# Substitutions on a small helical binder for a DUF4488 protein

Our target is a DUF4488 domain-containing protein from Bacteroidota, and our binder is a 70-residue minibinder.

Target sequence: MKKLKATLVLFISLFAVSGIKAQTKDFYPGTWDVMIFGTPYGDVKRTFVLERKEGKLGGVIKDSTGAELTKITKVTENGKTAAIDFTSQDYDVTLTIDPVDEDHVKGNLAGFTTTGVRRKEH

Starting binder sequence: QAARRRRLSLKAAAIMAIFAKQFGRRMRKLLKRLKKDGSPKSVREFRKDFREIMEKMFAAMQELFGPDDQ

Structure prediction before any mutation:
Amino acid sequence: MKKLKATLVLFISLFAVSGIKAQTKDFYPGTWDVMIFGTPYGDVKRTFVLERKEGKLGGVIKDSTGAELTKITKVTENGKTAAIDFTSQDYDVTLTIDPVDEDHVKGNLAGFTTTGVRRKEH
Amino acid sequence: QAARRRRLSLKAAAIMAIFAKQFGRRMRKLLKRLKKDGSPKSVREFRKDFREIMEKMFAAMQELFGPDDQ
């Protein structure tokens, strides 16, 4: 009886640990290099730095030099789709993105087709 | 020279098209105020506010899509 009870507690503890390990990774946090195609200025790259704070997605937008252009005002998530709202000189702009694979997204910014690649560290 | 000027005109049209709804709302507010009071002072303020709306719209496009070394 003592050996069986100890074995059962060990199995239950193992399942609890396994349950924690099975948590789904959050897809959107990271630094995304977004290409915006066919704008009046040509094809343009902008960096979206996304982070989740207290369950809410947010972040900043940077140019290719790393200078912060503006902050994200709101992100709306609907299924896998993220709608990233920000302002530029008091004009409202939305980037809408969907996952393509682990490190790629596709989307639209102000009517222009976009792609995004998750920046690798190192 | 003519090709560059034509390209700049297309750029301006594309900018207005991108922000047309927001631009239109701001313009309707200005026009409503001008219709209510058509004095010379109100006409001068309309011109000032219209210029500011246009300048911000072009600045927005430059910030979003322009070169990084601004």

Every structure, gain, loss and tie in this talk is a computed estimate; none of it has been measured.

## Round 1: alanine in place of Ile18 and Leu64

The first round puts alanine in place of Ile18, on helix 1, and alanine in place of Leu64, on helix 2. Predicted affinity falls sharply, so the starting design stays the current lead. Leu64 packs against the target's Phe86, Ser88 and Val93; Ala64 keeps only Phe86. Its backbone hydrogen bond to the target's Arg46 survives. Ala18 still touches the target's Phe112, as Ile18 did. A likely reason for the drop is that alanine is too small to fill the space of either side chain, though the pair can't be separated.

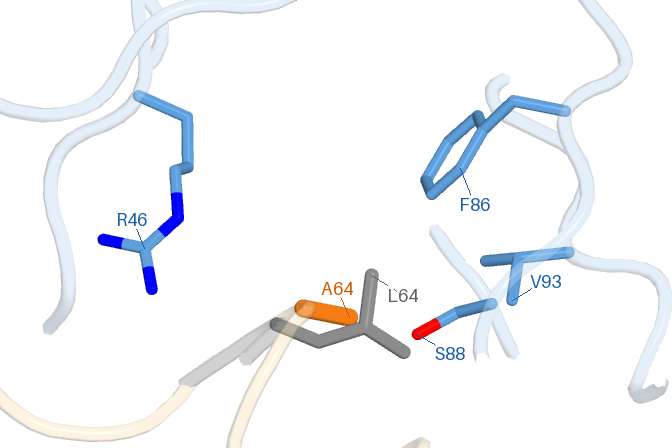
Leu64 of the binder (gray) and the alanine that replaces it (orange), with Arg46, Phe86, Ser88 and Val93 of the target (blue). In every panel, a dashed line is a polar contact in that particular model; the discussion ignores those that don't recur across predictions.

## Round 2: leucine in place of Arg7, lysine in place of Arg26

Both substitutions here fall on helix 1: leucine in place of Arg7 and lysine in place of Arg26. Predicted binding is stronger, and the pair is carried forward as the current lead. The contacts don't say why. Position 7 has no steady contact with the target before or after. At position 26 the lysine does what the arginine did: its side chain hydrogen-bonds to the backbone of the target's Asp90 and lies against the target's Tyr91. What we can say is that a positive charge beside Asp90 is preserved.

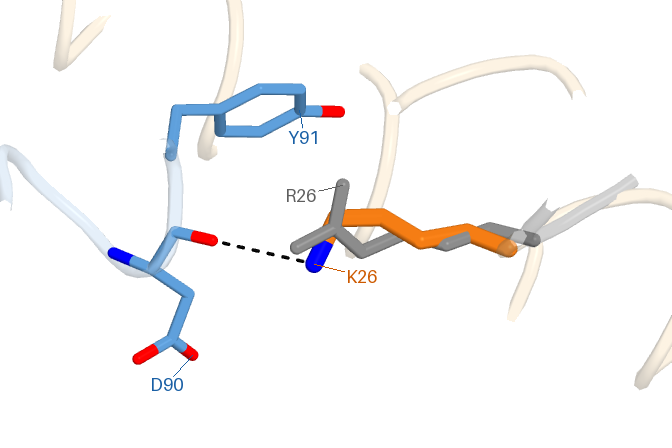
Lysine in place of Arg26, near the target's Asp90 and Tyr91.

## Round 3: isoleucine in place of Phe23, proline in place of Gly38, alanine in place of Met57

Now three at once: isoleucine in place of Phe23 on helix 1, proline in place of Gly38 in the loop between the helices, and alanine in place of Met57 on helix 2. The set is computed to be favorable and becomes the current lead. Phe23 only grazes the target's Tyr91, while Ile23 settles against it. Ala57 still reaches that same tyrosine with far less bulk than methionine. Pro38 has no steady contact with the target, as was true of the glycine. Perhaps smaller side chains fit better around Tyr91, but no single substitution earns the credit.

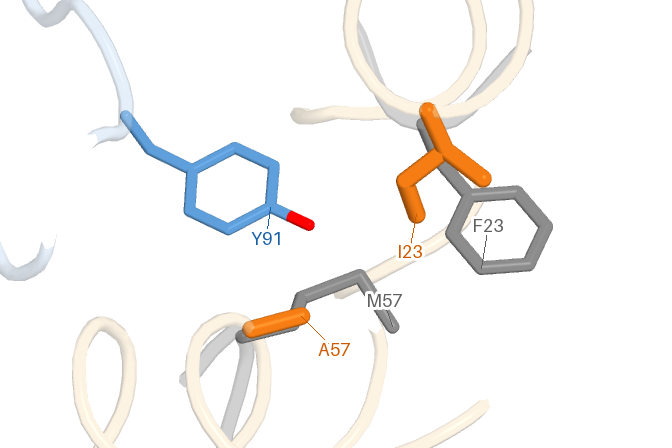
Alanine in place of Met57 and isoleucine in place of Phe23, around the target's Tyr91.

## Round 4: arginine in place of Gln22 and Glu63

Two arginines come next, one in place of Gln22 on helix 1 and one in place of Glu63 on helix 2. Predicted affinity decreases by a large margin, and the current lead is unchanged. Arg22 gains a salt bridge with the target's Asp92. Glu63, however, holds two hydrogen bonds: its side chain to the target's Ser88, and its backbone to the target's Arg46. Arg63 has neither, and bonds instead to the backbone of the target's Glu68 and Leu69. Reversing the charge close to the target's own Arg46 may be part of the cost.

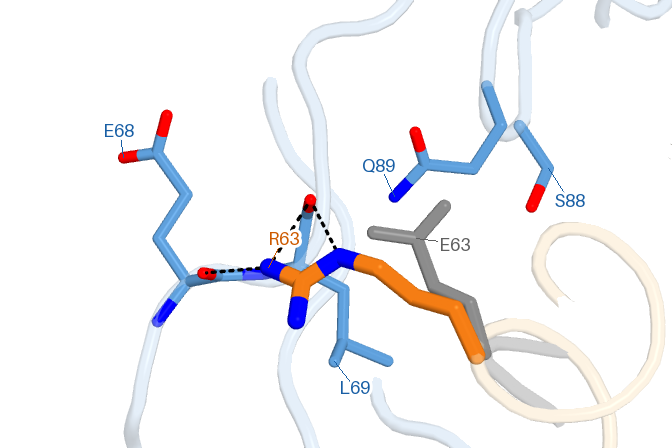
Arginine in place of Glu63, with the target's Glu68, Leu69, Ser88 and Gln89.

## Round 5: valine in place of Ile18, phenylalanine in place of Met61

This round sets valine in place of Ile18 on helix 1 and phenylalanine in place of Met61 on helix 2. Predicted affinity is essentially level, so the current lead stays put. Val18 keeps the target's Phe112 but loses Ala110, and Phe61 rests on the target's Pro40 and Tyr41 just as methionine does. Both swaps trade one hydrophobic side chain for another, which probably explains how little changes.

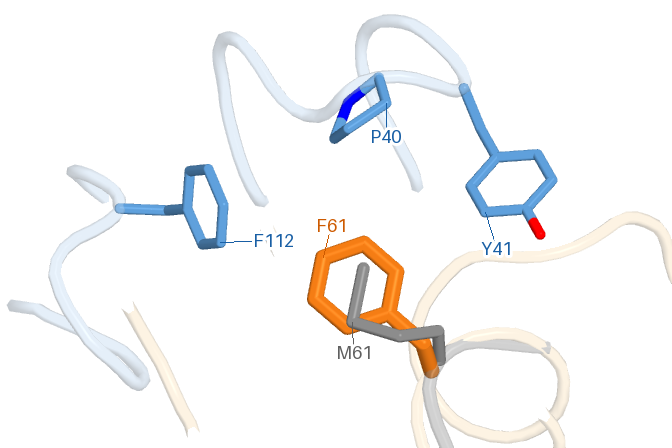
Phenylalanine in place of Met61, by the target's Pro40, Tyr41 and Phe112.

## Round 6: methionine in place of Phe19, tyrosine in place of Phe65

Here we have methionine in place of Phe19 on helix 1 and tyrosine in place of Phe65 near the end of helix 2. The pair is computed to be unfavorable, and the lead holds. Phe19 packs on the target's Tyr91 and Val93; Met19 loses the valine. Phe65 sits among the target's Ile36, Thr39, Tyr41, Leu109 and Phe112. Tyr65 keeps all five and adds Val44, so counting neighbors doesn't explain the result. One possibility is that tyrosine's polar hydroxyl is poorly suited to such greasy surroundings.

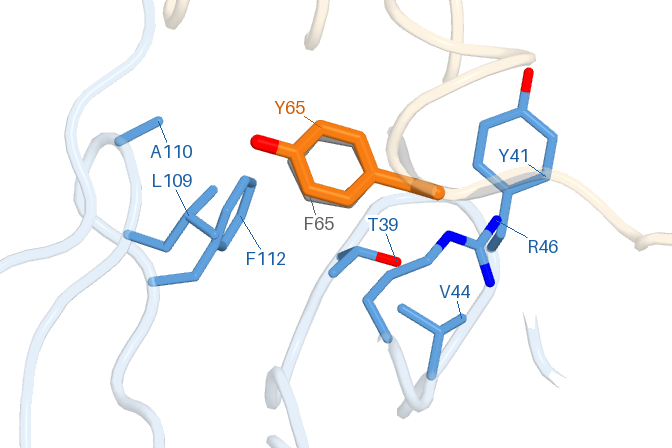
Tyrosine in place of Phe65, with Thr39, Tyr41, Val44, Arg46, Leu109, Ala110 and Phe112 of the target.

## Round 7: isoleucine in place of Phe19, glutamine in place of Met61, leucine in place of Phe65

Three positions change: isoleucine in place of Phe19, glutamine in place of Met61 and leucine in place of Phe65. Predicted binding is much weaker, and nothing is carried forward. Ile19 loses the target's Val93, Gln61 loses Pro40, and Leu65 loses both Leu109 and Phe112. Leucine is hydrophobic but smaller than phenylalanine and not aromatic, so it plausibly leaves that pocket underfilled. The other two losses may matter as well.

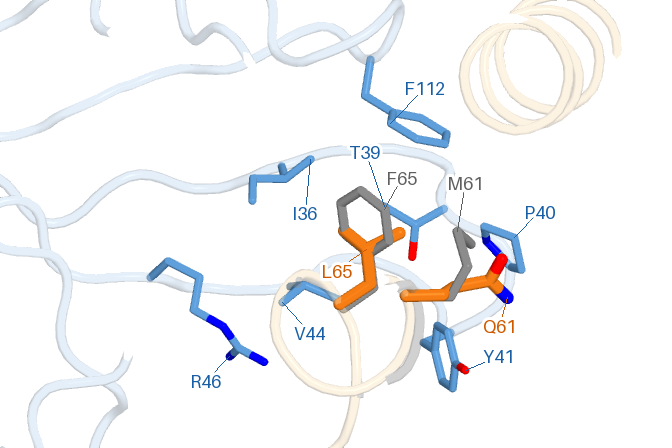
Leucine in place of Phe65 and glutamine in place of Met61, among the target's Ile36, Thr39, Pro40, Tyr41, Val44, Arg46 and Phe112.

## Round 8: arginine in place of Lys56 and Ala57

Helix 2 takes two neighboring arginines, in place of Lys56 and Ala57. Predicted affinity falls, and the lead remains as it is. Arg56 retains the salt bridge with the target's Asp90 but loses contact with Gln89. Arg57 still touches the target's Tyr91. Elsewhere, the binder's Lys11 and Ala14 lose their contacts with the target's Tyr41 and Pro40. The long, charged side chain at 57 may crowd a spot where alanine sits easily.

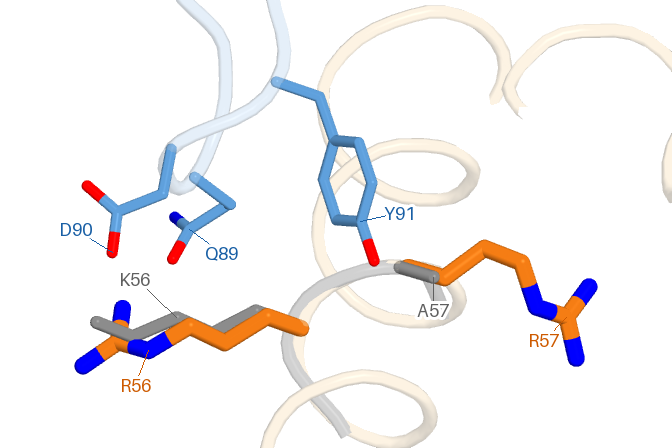
Arginine in place of Lys56 and of Ala57, near the target's Gln89, Asp90 and Tyr91.

## Round 9: methionine in place of Ala57 and Glu63, glutamine in place of Phe65

The next set, all on helix 2, is methionine in place of Ala57, methionine in place of Glu63 and glutamine in place of Phe65. Predicted affinity drops steeply; the current lead survives. The whole binder shifts in the model. Met63 gains the target's Phe86 but gives up the side-chain hydrogen bond to Ser88. Gln65 keeps only Tyr41 of its five neighbors. Polar glutamine is an unlikely match for a hydrophobic pocket, though the three effects are tangled together.

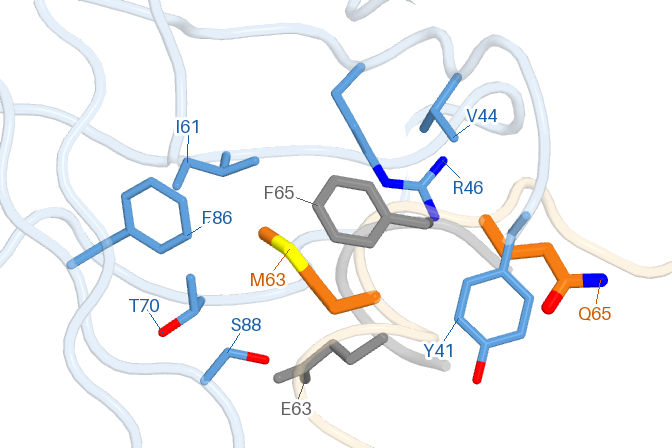
Methionine in place of Glu63 and glutamine in place of Phe65, with the target's Tyr41, Val44, Arg46, Ile61, Thr70, Phe86 and Ser88.

## Round 10: aspartate in place of Ala57, lysine in place of Phe65

Two charges go onto helix 2: aspartate in place of Ala57, which lies on the target's Tyr91, and lysine in place of Phe65, in its hydrophobic pocket. The change is computed to be strongly unfavorable and is dropped. The model gives no trustworthy placement for this variant, so there are no new contacts to read. Burying lysine's charge among the target's Ile36, Leu109 and Phe112 would be expected to cost a good deal.

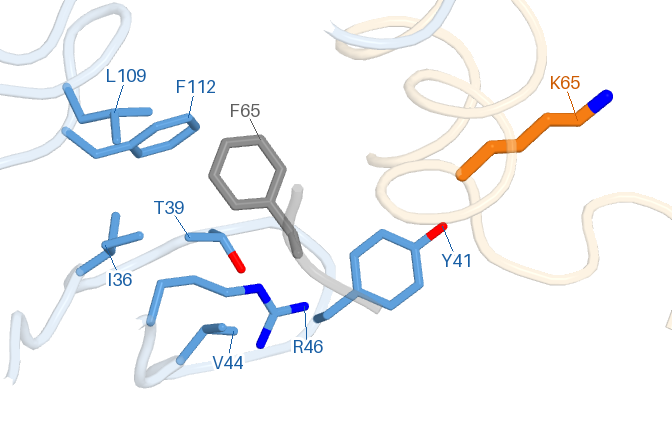
Lysine in place of Phe65, laid onto the earlier design's pose, with the target's Ile36, Thr39, Tyr41, Val44, Arg46, Leu109 and Phe112.

## Round 11: proline in place of Ala60, tyrosine in place of Glu63

We stay on helix 2, with proline in place of Ala60 and tyrosine in place of Glu63. Predicted binding is far weaker, so the lead stands. Ala60 lies against the target's Ser88, Gln89 and Tyr91, and Glu63 bonds to Ser88 and Arg46. Again the placement can't be trusted, and what replaces those contacts is unknown. Proline tends to disrupt a helix, which is a plausible cause, but tyrosine's share is unresolved.

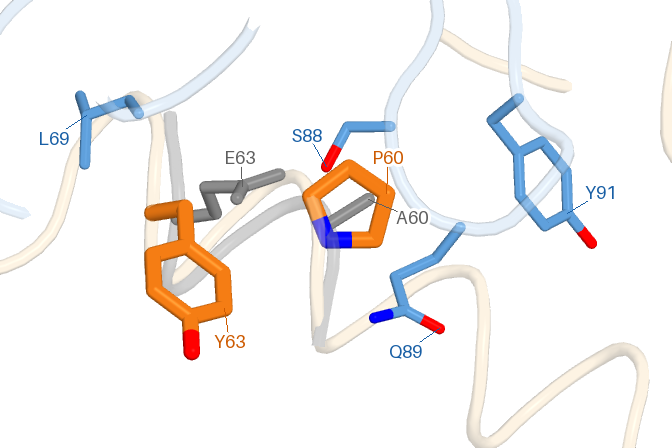
Tyrosine in place of Glu63 and proline in place of Ala60, by the target's Leu69, Ser88, Gln89 and Tyr91.

## Round 12: proline in place of Ala14 and Ala60, leucine in place of Lys56

Each helix receives a proline, in place of Ala14 and Ala60, and leucine goes in place of Lys56. Predicted affinity plunges, and the lead is kept. In the lead, Ala14 touches the target's Pro40, while Lys56 pairs with the target's Asp90, a partner leucine can't offer. No reliable pose emerges here either. Helix disruption by proline is the simplest inference.

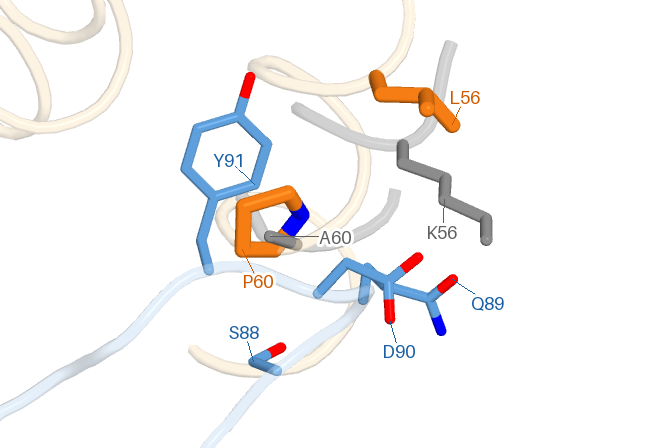
Proline in place of Ala60 and leucine in place of Lys56, with the target's Ser88, Gln89, Asp90 and Tyr91.

## Round 13: asparagine in place of Leu64, proline in place of Phe65

Two adjacent hydrophobic residues change, with asparagine in place of Leu64 and proline in place of Phe65. This too is computed to be highly unfavorable, and it isn't adopted. The modelled pose moves. Asn64 ends up grazing the target's Asp63 and Ser64, and Pro65 only brushes Gln89, so both original pockets are abandoned. Losing two large hydrophobic side chains together probably removes much of what holds this end of the helix in place.

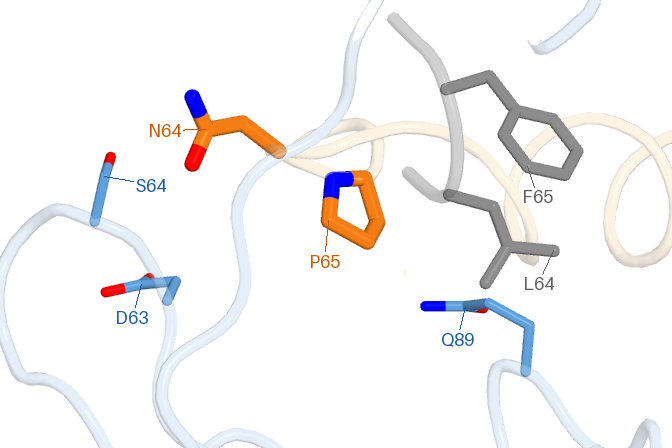
Proline in place of Phe65 and asparagine in place of Leu64, the old binder laid onto the new pose, with the target's Asp63, Ser64 and Gln89.

## Round 14: valine in place of Lys11, asparagine in place of Lys56

Each helix now loses a lysine: valine stands in place of Lys11, and asparagine in place of Lys56. Predicted affinity rises, and the pair becomes the current lead. Val11 touches the target's Pro40 as well as Tyr41, where the lysine had Tyr41 alone. Leu7, idle since it arrived, now reaches both of those residues, and Leu10 reaches Pro40. Asn56 gives up the salt bridge with Asp90 and rests on Gln89 and Tyr91. The larger hydrophobic patch on helix 1 may well help, but the two substitutions were never split.

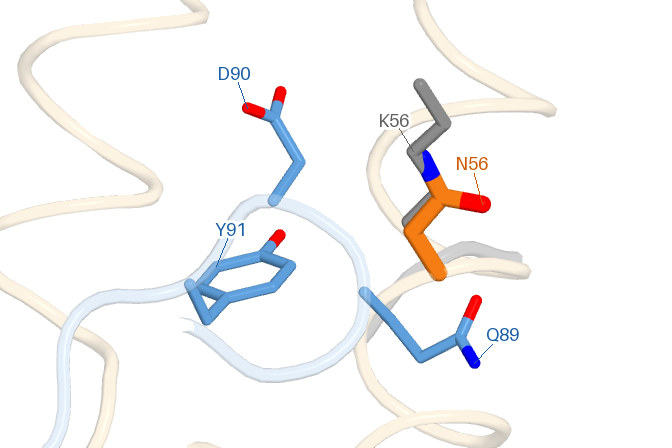
Asparagine in place of Lys56, near the target's Gln89, Asp90 and Tyr91.

## Round 15: valine in place of Ala14, glutamine in place of Lys26, serine in place of Asp68

This round combines valine in place of Ala14, glutamine in place of Lys26 and serine in place of Asp68, in the loop after helix 2. Predicted affinity decreases, and the lead is retained. Val14 gains the target's Phe112. Gln26 loses the hydrogen bond and salt bridge to Asp90, and Ser68 loses the salt bridge to Arg46, although it also relieves a like-charge approach to the target's Asp63. Losing two charge pairs is a reasonable explanation.

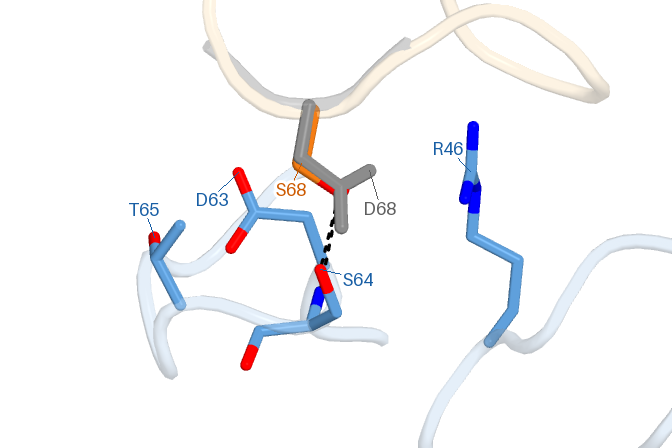
Serine in place of Asp68, with the target's Arg46, Asp63, Ser64 and Thr65.

## Round 16: tryptophan in place of Gln22, serine in place of Ala59

On helix 1 we place tryptophan in place of Gln22, and on helix 2 serine in place of Ala59. Predicted binding is much weaker, leaving the lead untouched. Trp22 still lies on the target's Tyr91 and Asp92, but it loses the side-chain hydrogen bond to Asp92's backbone. Nearby, Lys26 loses its bond to Asp90's backbone. Ser59 keeps its contact with Gln89. Tryptophan's bulk perhaps disturbs this polar edge.

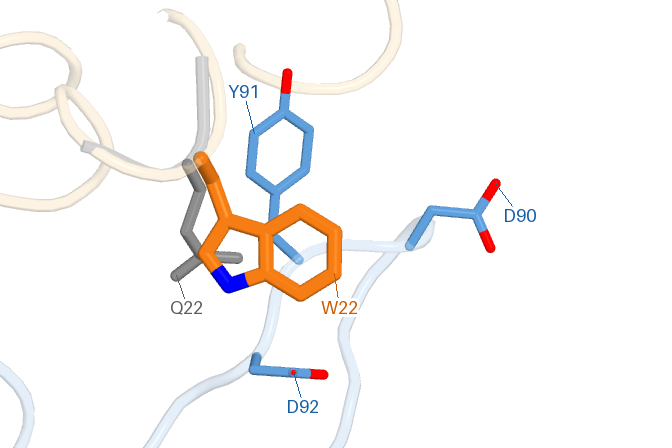
Tryptophan in place of Gln22, by the target's Asp90, Tyr91 and Asp92.

## Round 17: methionine in place of Ala14, tryptophan in place of Met61

Two larger side chains come in, methionine in place of Ala14 and tryptophan in place of Met61. Predicted affinity falls, and the lead is unchanged. Both newcomers gain contacts: Met14 adds the target's Phe112, and Trp61 adds Tyr41, with a hydrogen bond, and Phe112. Meanwhile Leu7 and Val11 lose Tyr41, and Ile18 loses Phe112. The added bulk may simply push good neighbors aside.

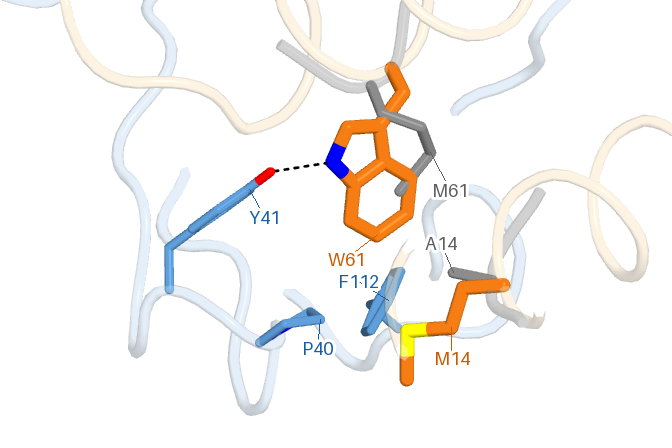
Tryptophan in place of Met61 and methionine in place of Ala14, with the target's Pro40, Tyr41 and Phe112.

## Round 18: arginine in place of Ile23, tyrosine in place of Phe65

Arginine goes in place of Ile23 on helix 1, and tyrosine again in place of Phe65 on helix 2. Predicted affinity falls heavily, and the lead stays. Arg23 still touches the target's Tyr91, and Tyr65 loses only Val44. Leu10 loses Pro40, and Phe19 loses Val93. A charged side chain replacing a hydrophobic one at 23 is a plausible problem, with the tyrosine possibly adding to it.

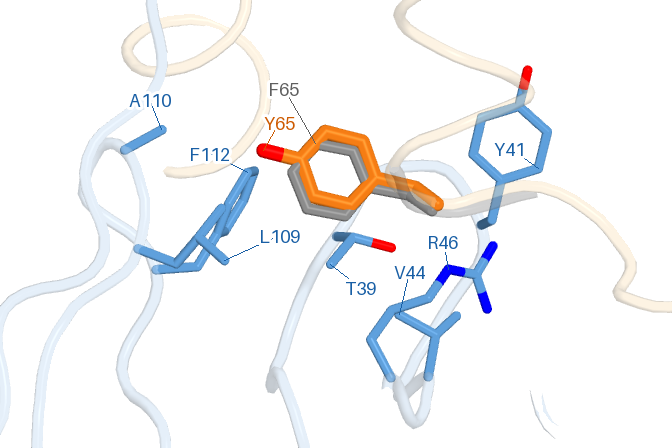
Tyrosine in place of Phe65, with the target's Thr39, Tyr41, Val44, Arg46, Leu109, Ala110 and Phe112.

## The best design

The overall best is the lead from round 14, and its predicted affinity is far above that of the starting design. It carries Leu7, Val11, Ile23, Lys26, Pro38, Asn56 and Ala57.

Final binder sequence: QAARRRLLSLVAAAIMAIFAKQIGRKMRKLLKRLKKDPSPKSVREFRKDFREIMENAFAAMQELFGPDDQ

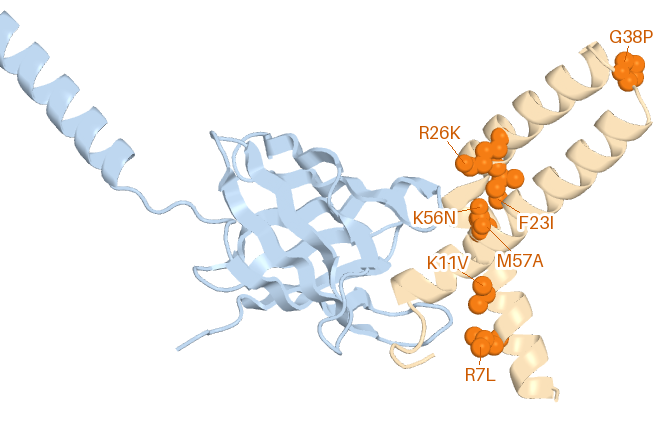
The whole final complex, target pale blue and binder pale orange, with the side chains that differ from the start as orange spheres.

## What this target wants from a binder

The predictions favor a hydrophobic anchor at the end of helix 2. Phe65 fills a pocket lined by the target's Ile36, Thr39, Tyr41, Val44, Leu109 and Phe112. Tyrosine, leucine, glutamine, lysine and proline all appear there only in losing sets, always with company, so the case for phenylalanine is strong but not isolated. Leu64 beside it looks similar: alanine and asparagine both come with large losses.

Helix 1 should offer hydrophobic side chains to the target's Pro40 and Tyr41, as Leu7, Leu10 and Val11 do, with a small residue at 14. Ile18 seems to tolerate valine, and Met61 phenylalanine. Phe19 looks worth keeping.

Around the target's Tyr91, modest size seems best: isoleucine at 23 and alanine at 57. At the polar edge, the predictions favor Gln22 and Lys26 beside the target's Asp92 and Asp90, Glu63 bonding to Ser88, and Asp68 paired with Arg46. Position 56 does not appear to need its charge, since asparagine sits there in the best design.

What to avoid, then, is charge or polarity in the Phe65 pocket, extra bulk at 14, 22 and 57, and proline inside the helices; both sets with proline at 60 fare very badly. Most of these substitutions traveled together, so each lesson is a well-founded guess to test one position at a time.